# Substitutions in a minibinder against an Oxalobacteraceae tetratricopeptide repeat-containing protein

Target, an Oxalobacteraceae tetratricopeptide repeat-containing protein: MTSIRSAARGAAILLCLAAADAAGAPPARDCGQLIRREPGGDYTDPTDRQGLPLVEQFHFTADVERLVRGASDTIGADLGYTLEHYPNHHRALAAMARLALRGKNSRPLGARYTVECYFDRALRLKPDDAKVHALFGGYLLALGQEPAALEQLREAARIEPENATAQYNLGLLHLKQKDYAAARASAERAYALGFPLLGLKNKLSALGHWQEPARP

Starting binder: NDFSELLDKFFDKFGFFFSFEDLIDPIIDKIIDKLGRDDDDLRKRLWDYFEKFFDDDYSDDTIVDEDDFKELFKKKAEEENDPLYKILLKVFED

Predicted starting complex, target first:
């Protein structure tokens, strides 16, 4: 069998069960080529978004987003269609993640890829999409994959250091890991940026790891 | 009471929920169970109610701490003075 040598990057190499040293390591996972669709593209780009209402009308309705029912197909198929046109569609990624968590299945019924693959595809499209990193971190945390979640939440906060939510999320994970110094630092930054919820501060205070600012 | 225990179990295991939307479905399920009827129109109206109830500024990338959720819900219930808010607040404070 002769492999196709002109295959685009990201395609899995179809492989015989060859010995480990017969070729270089194959791709660990095939999350598919990032094929530009029309309409489609970067969810954060106003030009690419001009076609977004057409895709959403038929495949990303309120019922699809809320996981009630599909619009044109199953919920997973409609979300998958949306993400193949706009790989970093923030609300569709969030909905796909929720569908996987509800069904306890990383490849929801009707979806072509796993949730992890949809996040990979989003980040191949736009590596510095902070919202995608934040959503992926939250998904990984819900799965109990704390080191991987921390990496994603750190990246979200690195890309958008003045995003109060990114700092708060990072502080919550640091607290869960009992890294109280890091949790306090993230909390202080989140509150300085105006984050409105006090749960993190109250937990740190109850544990003796929060100091009220000195009186001026 | 049973809903508060469900939330305690999830928060004990993970400490967090993925987002407010992650919490809305179990809450709606509990309300549907209490009302003894389940249809898509009722679920949609309840979902629309909770979305409006929790300001659009709390997005789907906000990891939900249980104490934040309970405190935000209590604050909103007092501001709106809605009987449904009082019922749900009582469930959460068990």
């Amino acid at each position: 069998m002769t492999s196709i040598r002109s295959a685009a990057r990201g395609a899995a190499i179809l492989l015989c069960l060859a010995a480990a040293d017969a070729a270089g390591a194959p791709p660990a996972r095939d999350c598919g080529q990032l094929i530009r669709r029309e309409p489609g593209g970067d969810y954060t780009d106003p030009t690419d978004r001009q076609g977004l209402p057409l895709v959403e009308q038929f495949h990303f309705t309120a019922d699809v987003e809320r996981l009630v029912r599909g619009a044109s197909d199953t919920i997973g198929a409609d979300l998958g269609y949306t993400l193949e046109h706009y790989p970093n569609h923030h609300r569709a990624l969030a909905a796909m993640a929720r569908l996987a968590l509800r069904g306890k299945n990383s490849r929801p019924l009707g979806a072509r890829y796993t949730v992890e693959c949809y996040f990979d595809r989003a980040l191949r499209l736009k590596p510095d999409d902070a919202k995608v990193h934040a959503l992926f971190g939250g998904y990984l945390l819900a799965l109990g994959q704390e080191p991987a979640a921390l990496e994603q939440l750190r990246e979200a906060a690195r890309i958008e250091p003045e995003n109060a939510t990114a700092q708060y999320n990072l502080g919550l994970l640091h607290l869960k890991q009992k890294d109280y110094a890091a949790a306090r630092a993230s909390a202080e930054r989140a509150y300085a940026l105006g984050f409105p919820l006090l749960g993190l501060k109250n937990k740190l205070s109850a544990l003796g790891h929060w100091q009220e600012p000195a009186r001026p | 009471n049973d809903f508060s225990e469900l939330l305690d179990k999830f928060f004990d295991k993970f400490g967090f929920f993925f987002s407010f939307e992650d919490l809305i479905d179990p809450i709606i399920d509990k309300i549907i169970d209490k009302l003894g009827r389940d249809d898509d129109d009722l679920r949609k109206r309840l979902w629309d109610y909770f979305e409006k109830f929790f300001d659009d500024d709390y997005s789907d990338d906000t990891i939900v701490d249980e104490d934040d959720f309970k405190e935000l819900f209590k604050k909103k219930a007092e501001e709106e003075n809605d009987p449904l808010y009082k019922i749900l607040l009582k469930v959460f404070e068990d």

Nothing was measured at the bench; all structures and effects on binding were computed.

## Trial 1

The binder's Phe18→Met and Asp65→Gly changed two loop residues. Phe18 had packed against the target's Ala94, Ala97, Arg98, Leu101 and Gly138, while Asp65 touched Leu172 and paired with Lys203. With both made, the binder was predicted to bind far worse. No reliable pose emerged; losing the ring, the charge or both may have been responsible. The starting design remained the template, the best design so far.

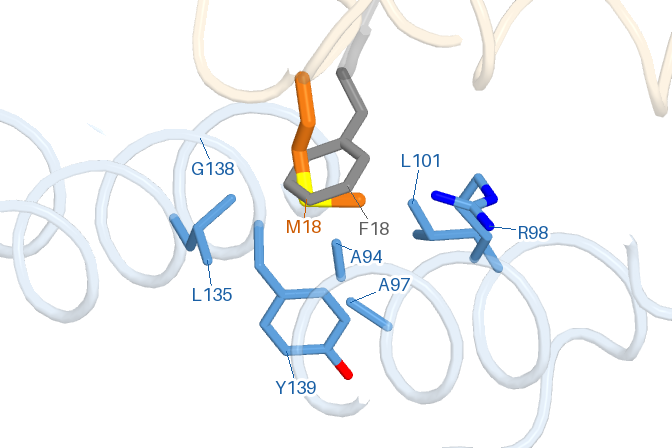
Phe18→Met near the target's Arg98 and Leu101, with the old side chain gray, the new one orange and target residues blue. Throughout, dashed lines are the polar contacts of just the one model drawn; the text follows the consensus of the predictions, so the two can differ.

## Trial 2

Phe16→Thr, Phe18→Tyr, Ile63→Val and Asp68→Glu came together. Phe16 and Ile63 had shared the target's Leu141 and Leu172, Phe18 lay by Leu101, and Asp68 hydrogen-bonded to Tyr168 and the backbone of Leu198 and Gly199. The set greatly weakened predicted binding. Without a dependable pose, smaller hydrophobic side chains were only one possible cause.

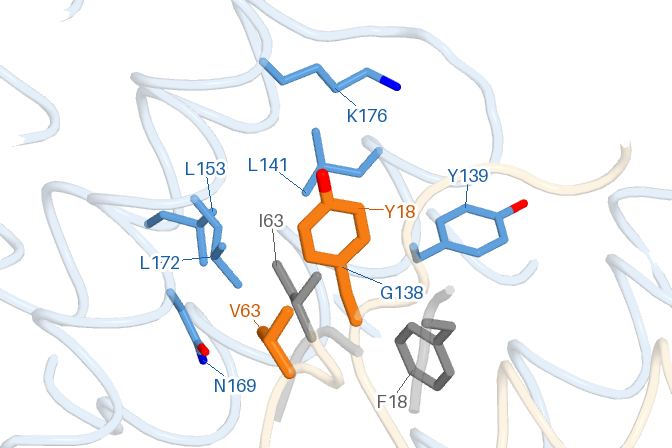
Ile63→Val and Phe18→Tyr near the target's Gly138, Leu141 and Leu172.

## Trial 3

Phe14→Tyr changed a loop residue with no lasting target contact, and Ser59→Gln one that hydrogen-bonded to the target's Lys131. There was reason to expect weaker binding. Neither new residue held a contact, so the lost hydrogen bond was a plausible cost.

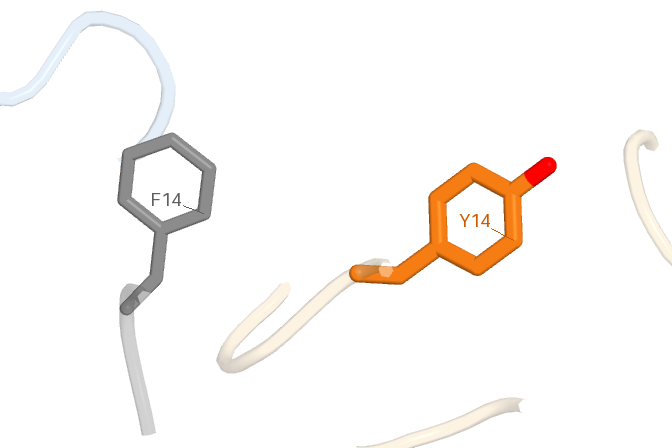
Phe14→Tyr, with no target residue close enough to draw.

## Trial 4

Phe18→Lys, Trp47→Tyr and Asp65→Ser replaced residues touching the target's Arg98, Arg66 and Lys203, respectively. For this mutant, predicted binding was diminished. The pose was uncertain, though a lysine beside Arg98 could have been repelled.

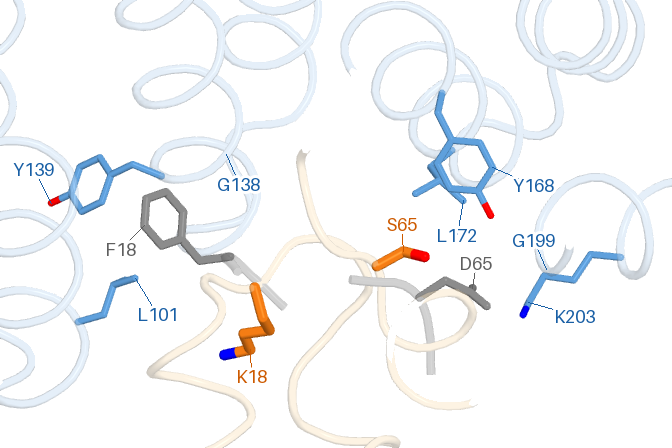
Phe18→Lys and Asp65→Ser near the target's Leu101 and Lys203.

## Trial 5

Phe16→Ile, Glu21→Gln and Asp68→Tyr altered contacts with the target's Leu141, Arg98 and Tyr168, respectively. The thing to know was that they weakened the modelled interaction. No trustworthy pose resulted, but tyrosine may have been too bulky for aspartate's place against the target backbone.

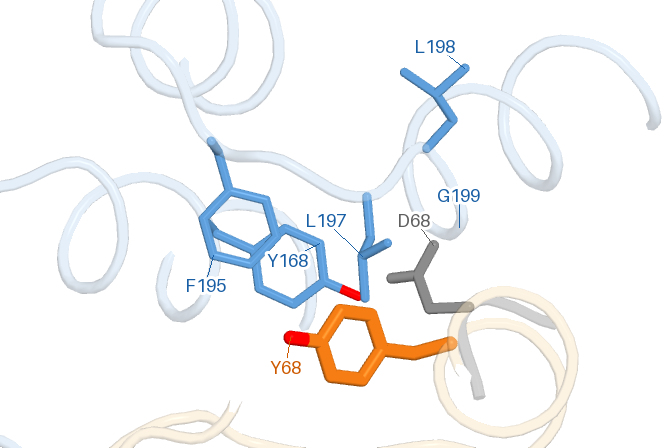
Asp68→Tyr near the target's Tyr168, Leu197 and Gly199.

## Trial 6

Asp48→Asn, Tyr58→Gly, Asp65→Glu and Asp67→Leu were combined. Asp48 had formed a salt bridge with the target's Arg66, Tyr58 rested on Pro196 and Leu197, and Asp65 and Asp67 paired with Lys203. So changed, the binder was expected to bind much worse. The model found no convincing pose, perhaps because two charges and a ring disappeared at once.

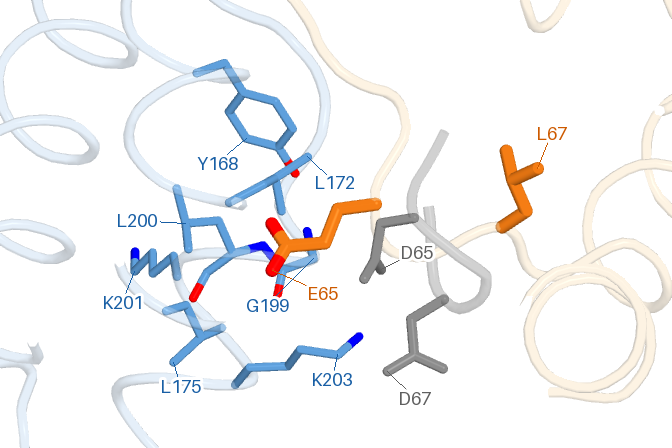
Asp65→Glu and Asp67→Leu near the target's Leu172 and Lys203.

## Trial 7

Glu21→Gly and Asp22→Gln changed helix 2, and Lys44→Arg and Trp47→Phe helix 3. Glu21 had packed on the target's Arg98 and Trp47 on Arg66; Asp22 only grazed Arg98 and Leu101, and Lys44 grazed Asp63 and Arg66. The set greatly improved predicted binding and became the template.

Arg44 formed a salt bridge with the target's Asp63, despite the like-charged Arg69 nearby. Gln22 packed on Leu101 as Phe18 left it, Phe47 kept the Arg66 contact, and Gly21 hardly reached Arg98. Arginine's broad charged tip may have suited Asp63, but no substitution was tested alone.

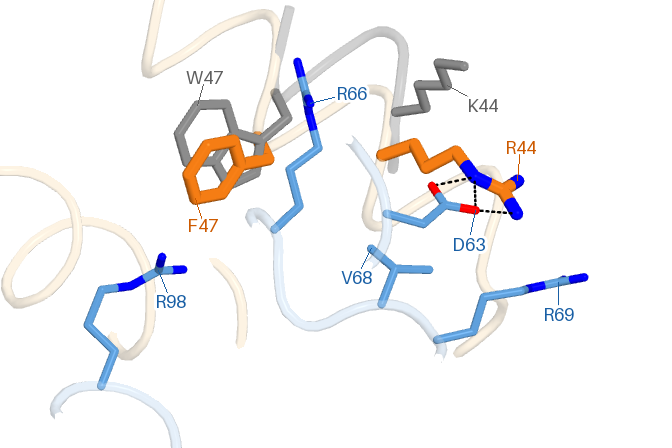
Lys44→Arg and Trp47→Phe near the target's Asp63, Arg66 and Arg69.

## Trial 8

Phe47→Gln and Glu51→Gln changed the helix 3 ring and acid that both engaged the target's Arg66. There were grounds to expect weaker binding. Gln47 still packed there, but Gln51 made only glancing contact, suggesting that neutral amides poorly replaced the ring and salt bridge.

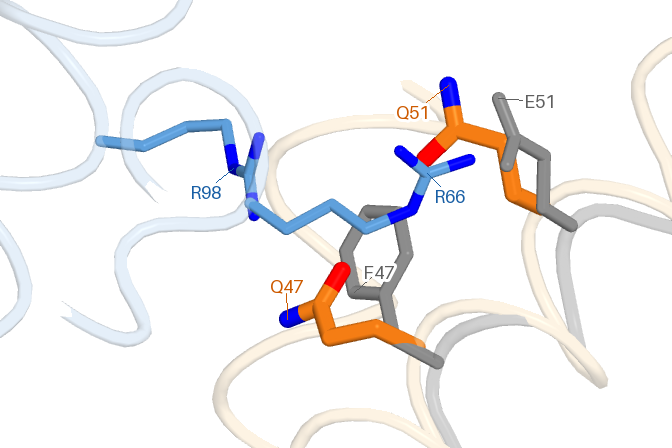
Phe47→Gln and Glu51→Gln near the target's Arg66 and Arg98.

## Trial 9

Glu51→Ala removed an acid paired with the target's Arg66, and Asp68→Asn one bonded to Tyr168, Leu198 and Gly199. The mutant's predicted binding was sharply diminished. The pose shifted, Ala51 lost contact, and Asn68 kept its hydrogen bonds except that to Leu198. Either missing charge could have mattered.

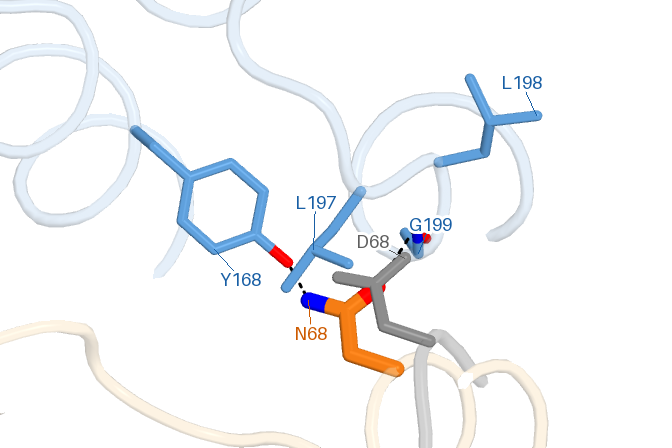
Asp68→Asn near the target's Tyr168, Leu198 and Gly199.

## Trial 10

Asp40→Pro, Phe47→Trp and Val64→Phe followed. Asp40 had paired with the target's Arg69 and touched Val68, Phe47 lay on Arg66, and Val64 had no stable partner. The main point was that they weakened the computed interaction. Trp47 added a hydrogen bond to Arg66's backbone and packing on Arg98, and Phe64 reached Leu197. Pro40 lost the salt bridge, which may have outweighed those gains.

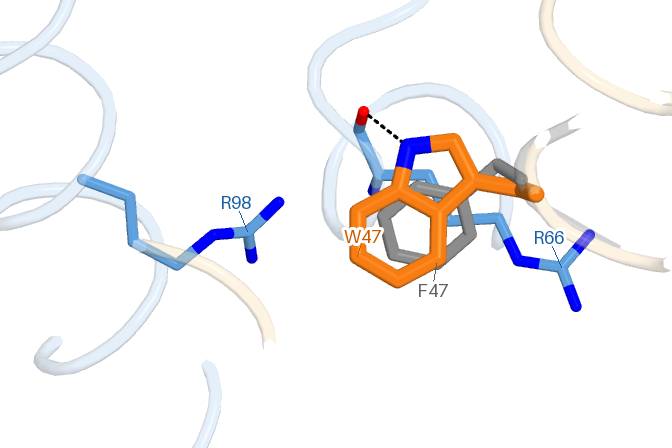
Phe47→Trp near the target's Arg66 and Arg98.

## Trial 11

Gly21→Ala, Asp40→Ser, Arg44→Glu and Asp61→Ala were tried together. Gly21 had skimmed the target's Arg98, and the others formed salt bridges with Arg69, Asp63 and Lys131, respectively. With these in place, the binder was predicted to bind far worse. Ala21 packed on Arg98 and Ser40 hydrogen-bonded to Arg69, but those salt bridges vanished and Glu44 faced the like-charged Asp63, probably a poor charge match overall.

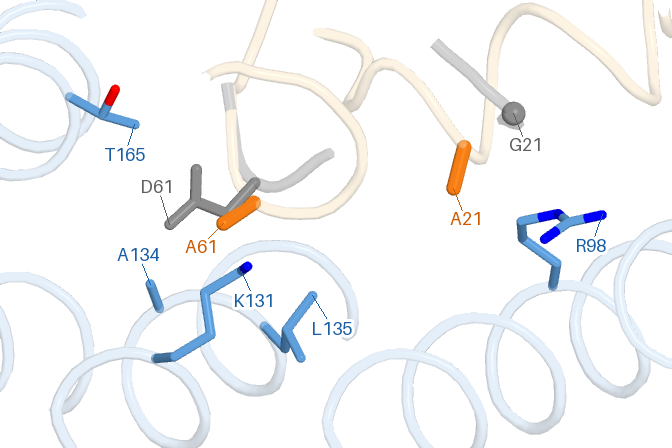
Asp61→Ala and Gly21→Ala near the target's Lys131 and Arg98.

## Trial 12

Gly21→Asp, Phe47→Ala, Asp57→Asn and Asp61→Ala came next. Gly21 and Asp57 had brushed the target's Arg98 and Leu197, Phe47 packed on Arg66, and Asp61 paired with Lys131. The combination greatly weakened modelled binding. The pose moved, and a new salt bridge from Asp21 to Arg98 apparently could not offset the reduced Arg66 packing and lost Lys131 pairing.

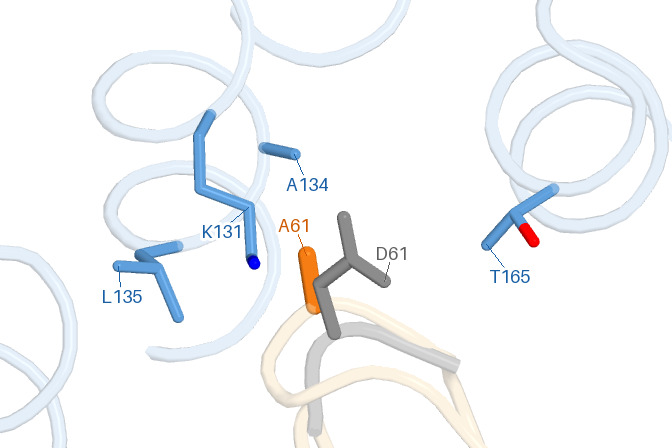
Asp61→Ala near the target's Lys131, Ala134 and Leu135.

## Trial 13

Phe16→Met, Arg43→Glu and Asp61→Glu replaced residues that had packed on the target's Lys176, grazed Val68 and paired with Lys131, respectively. There was reason to expect weaker binding. Met16 moved to Lys203 and Glu43 packed on Val68. Glu61 kept its backbone hydrogen bond to Asn169 but lost Lys131, hinting that length mattered as well as charge.

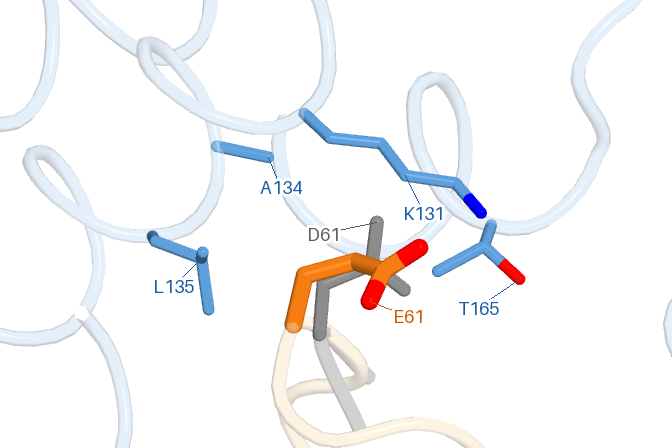
Asp61→Glu near the target's Lys131, Ala134 and Leu135.

## Trial 14

Gly15→Asn, Phe17→Pro and Val64→Met changed loop residues without persistent target contacts. This mutant's predicted binding was enhanced, and it became the template.

Pro17 packed on the target's Leu172 and Lys176, Met64 reached Leu197, and Asn15 stayed free. The binder's Phe16 exchanged packing on Lys176 for a backbone hydrogen bond. Proline may have stiffened its loop while methionine covered a hydrophobic surface, though Phe64 had reached the same leucine in an unsuccessful combination.

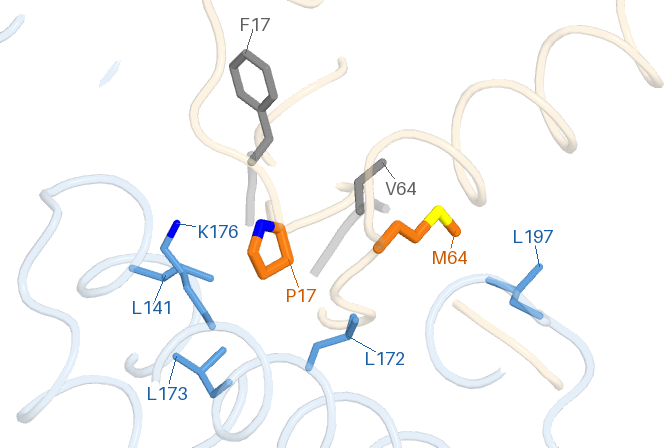
Phe17→Pro and Val64→Met near the target's Leu172, Lys176 and Leu197.

## Trial 15

Tyr58→Gln replaced a ring on the target's Pro196 and Leu197, and Asp68→Glu lengthened an acid bonded to Tyr168 and Gly199. The thing to note was that they weakened the predicted interaction. Gln58 kept only Leu197, and Glu68 held Tyr168 but lost the Gly199 backbone bond, which may have required a shorter side chain.

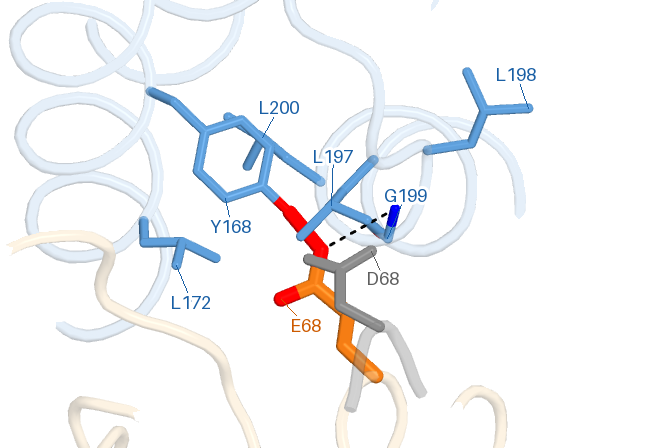
Asp68→Glu near the target's Tyr168 and Gly199.

## Trial 16

Gln22→Arg, Asp25→Phe and Asp48→Phe were combined. Gln22 had touched the target's Leu101, while Asp25 and Asp48 paired with Arg98 and Arg66. Once they were made, the binder was expected to bind much worse. The pose was unresolved, but removing acids and adding a positive charge probably suited this arginine-rich face badly.

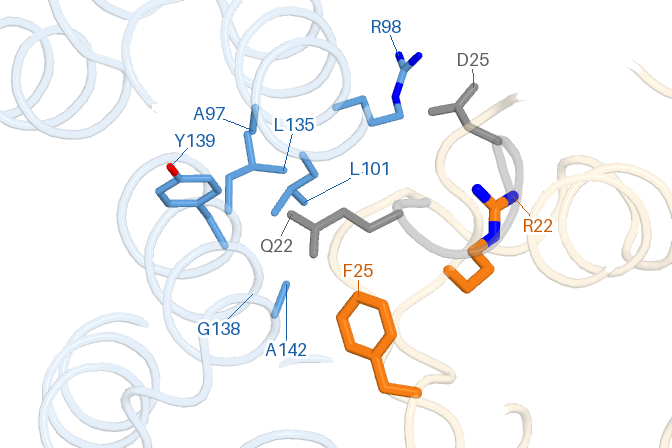
Gln22→Arg and Asp25→Phe near the target's Arg98 and Leu101.

## Trial 17

Arg43→Lys changed a helix 3 residue near the target's like-charged Arg102. Ile63→Leu changed a loop residue packed against Leu141, Leu153, Asn169 and Leu172. The pair improved predicted binding and was kept.

Lys43 packed on the target's Val68, possibly easing repulsion from Arg102. Leu63 retained only Asn169, including the backbone hydrogen bond, so its own contacts did not explain the gain. Elsewhere, Pro17 reached Leu141, Phe47 reached Val68, and Gln22 bonded to Gly138's backbone.

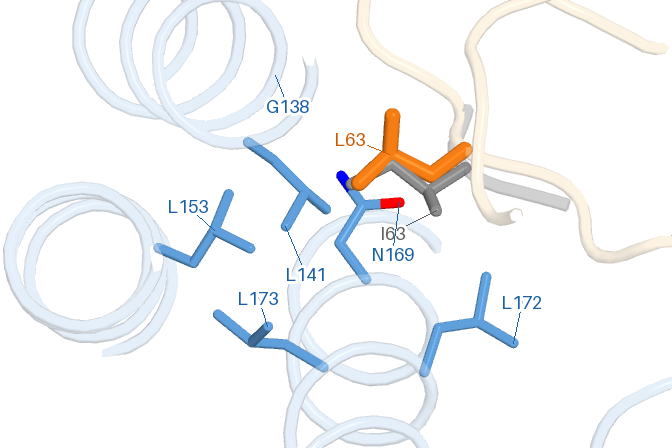
Ile63→Leu near the target's Leu141, Asn169 and Leu172.

## The final design and what the target wants

The best design combined the substitutions of trials 7, 14 and 17, and was predicted to bind far better than the start, with a confidently modelled interface.

Final sequence: NDFSELLDKFFDKFNFPFSFGQLIDPIIDKIIDKLGRDDDDLKRRLFDYFEKFFDDDYSDDTLMDEDDFKELFKKKAEEENDPLYKILLKVFED

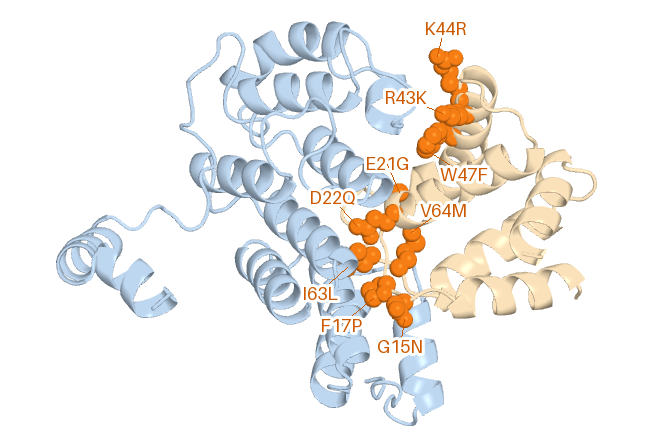
The final complex, with the target pale blue, the binder pale orange and side chains differing from the start as orange spheres.

Every trial changed several residues, so preferences at single positions remain inferences. The predictions favored acids facing the target's arginines: binder Asp25 at Arg98, Asp40 at Arg69, and Asp48 and Glu51 at Arg66. They also favored Arg44 opposite the target's Asp63, and Phe47 against Arg66 and Val68.

In the binder's loops, they favored nonpolar packing by Pro17 on the target's Leu141 and Leu172, and by Tyr58 and Met64 on Leu197. Binder residues 61 and 63 held the target's Asn169 through backbone hydrogen bonds. Short acids were preferred at binder position 61, beside the target's Lys131, and at 68, bonded to Tyr168 and Gly199.

The predictions argued against neutralizing these acids, lengthening Asp61 or Asp68, reversing the charge at 44, or stripping the rings from 47 and 58. New contacts alone were a poor guide, since several variants gained some and still fell in predicted binding.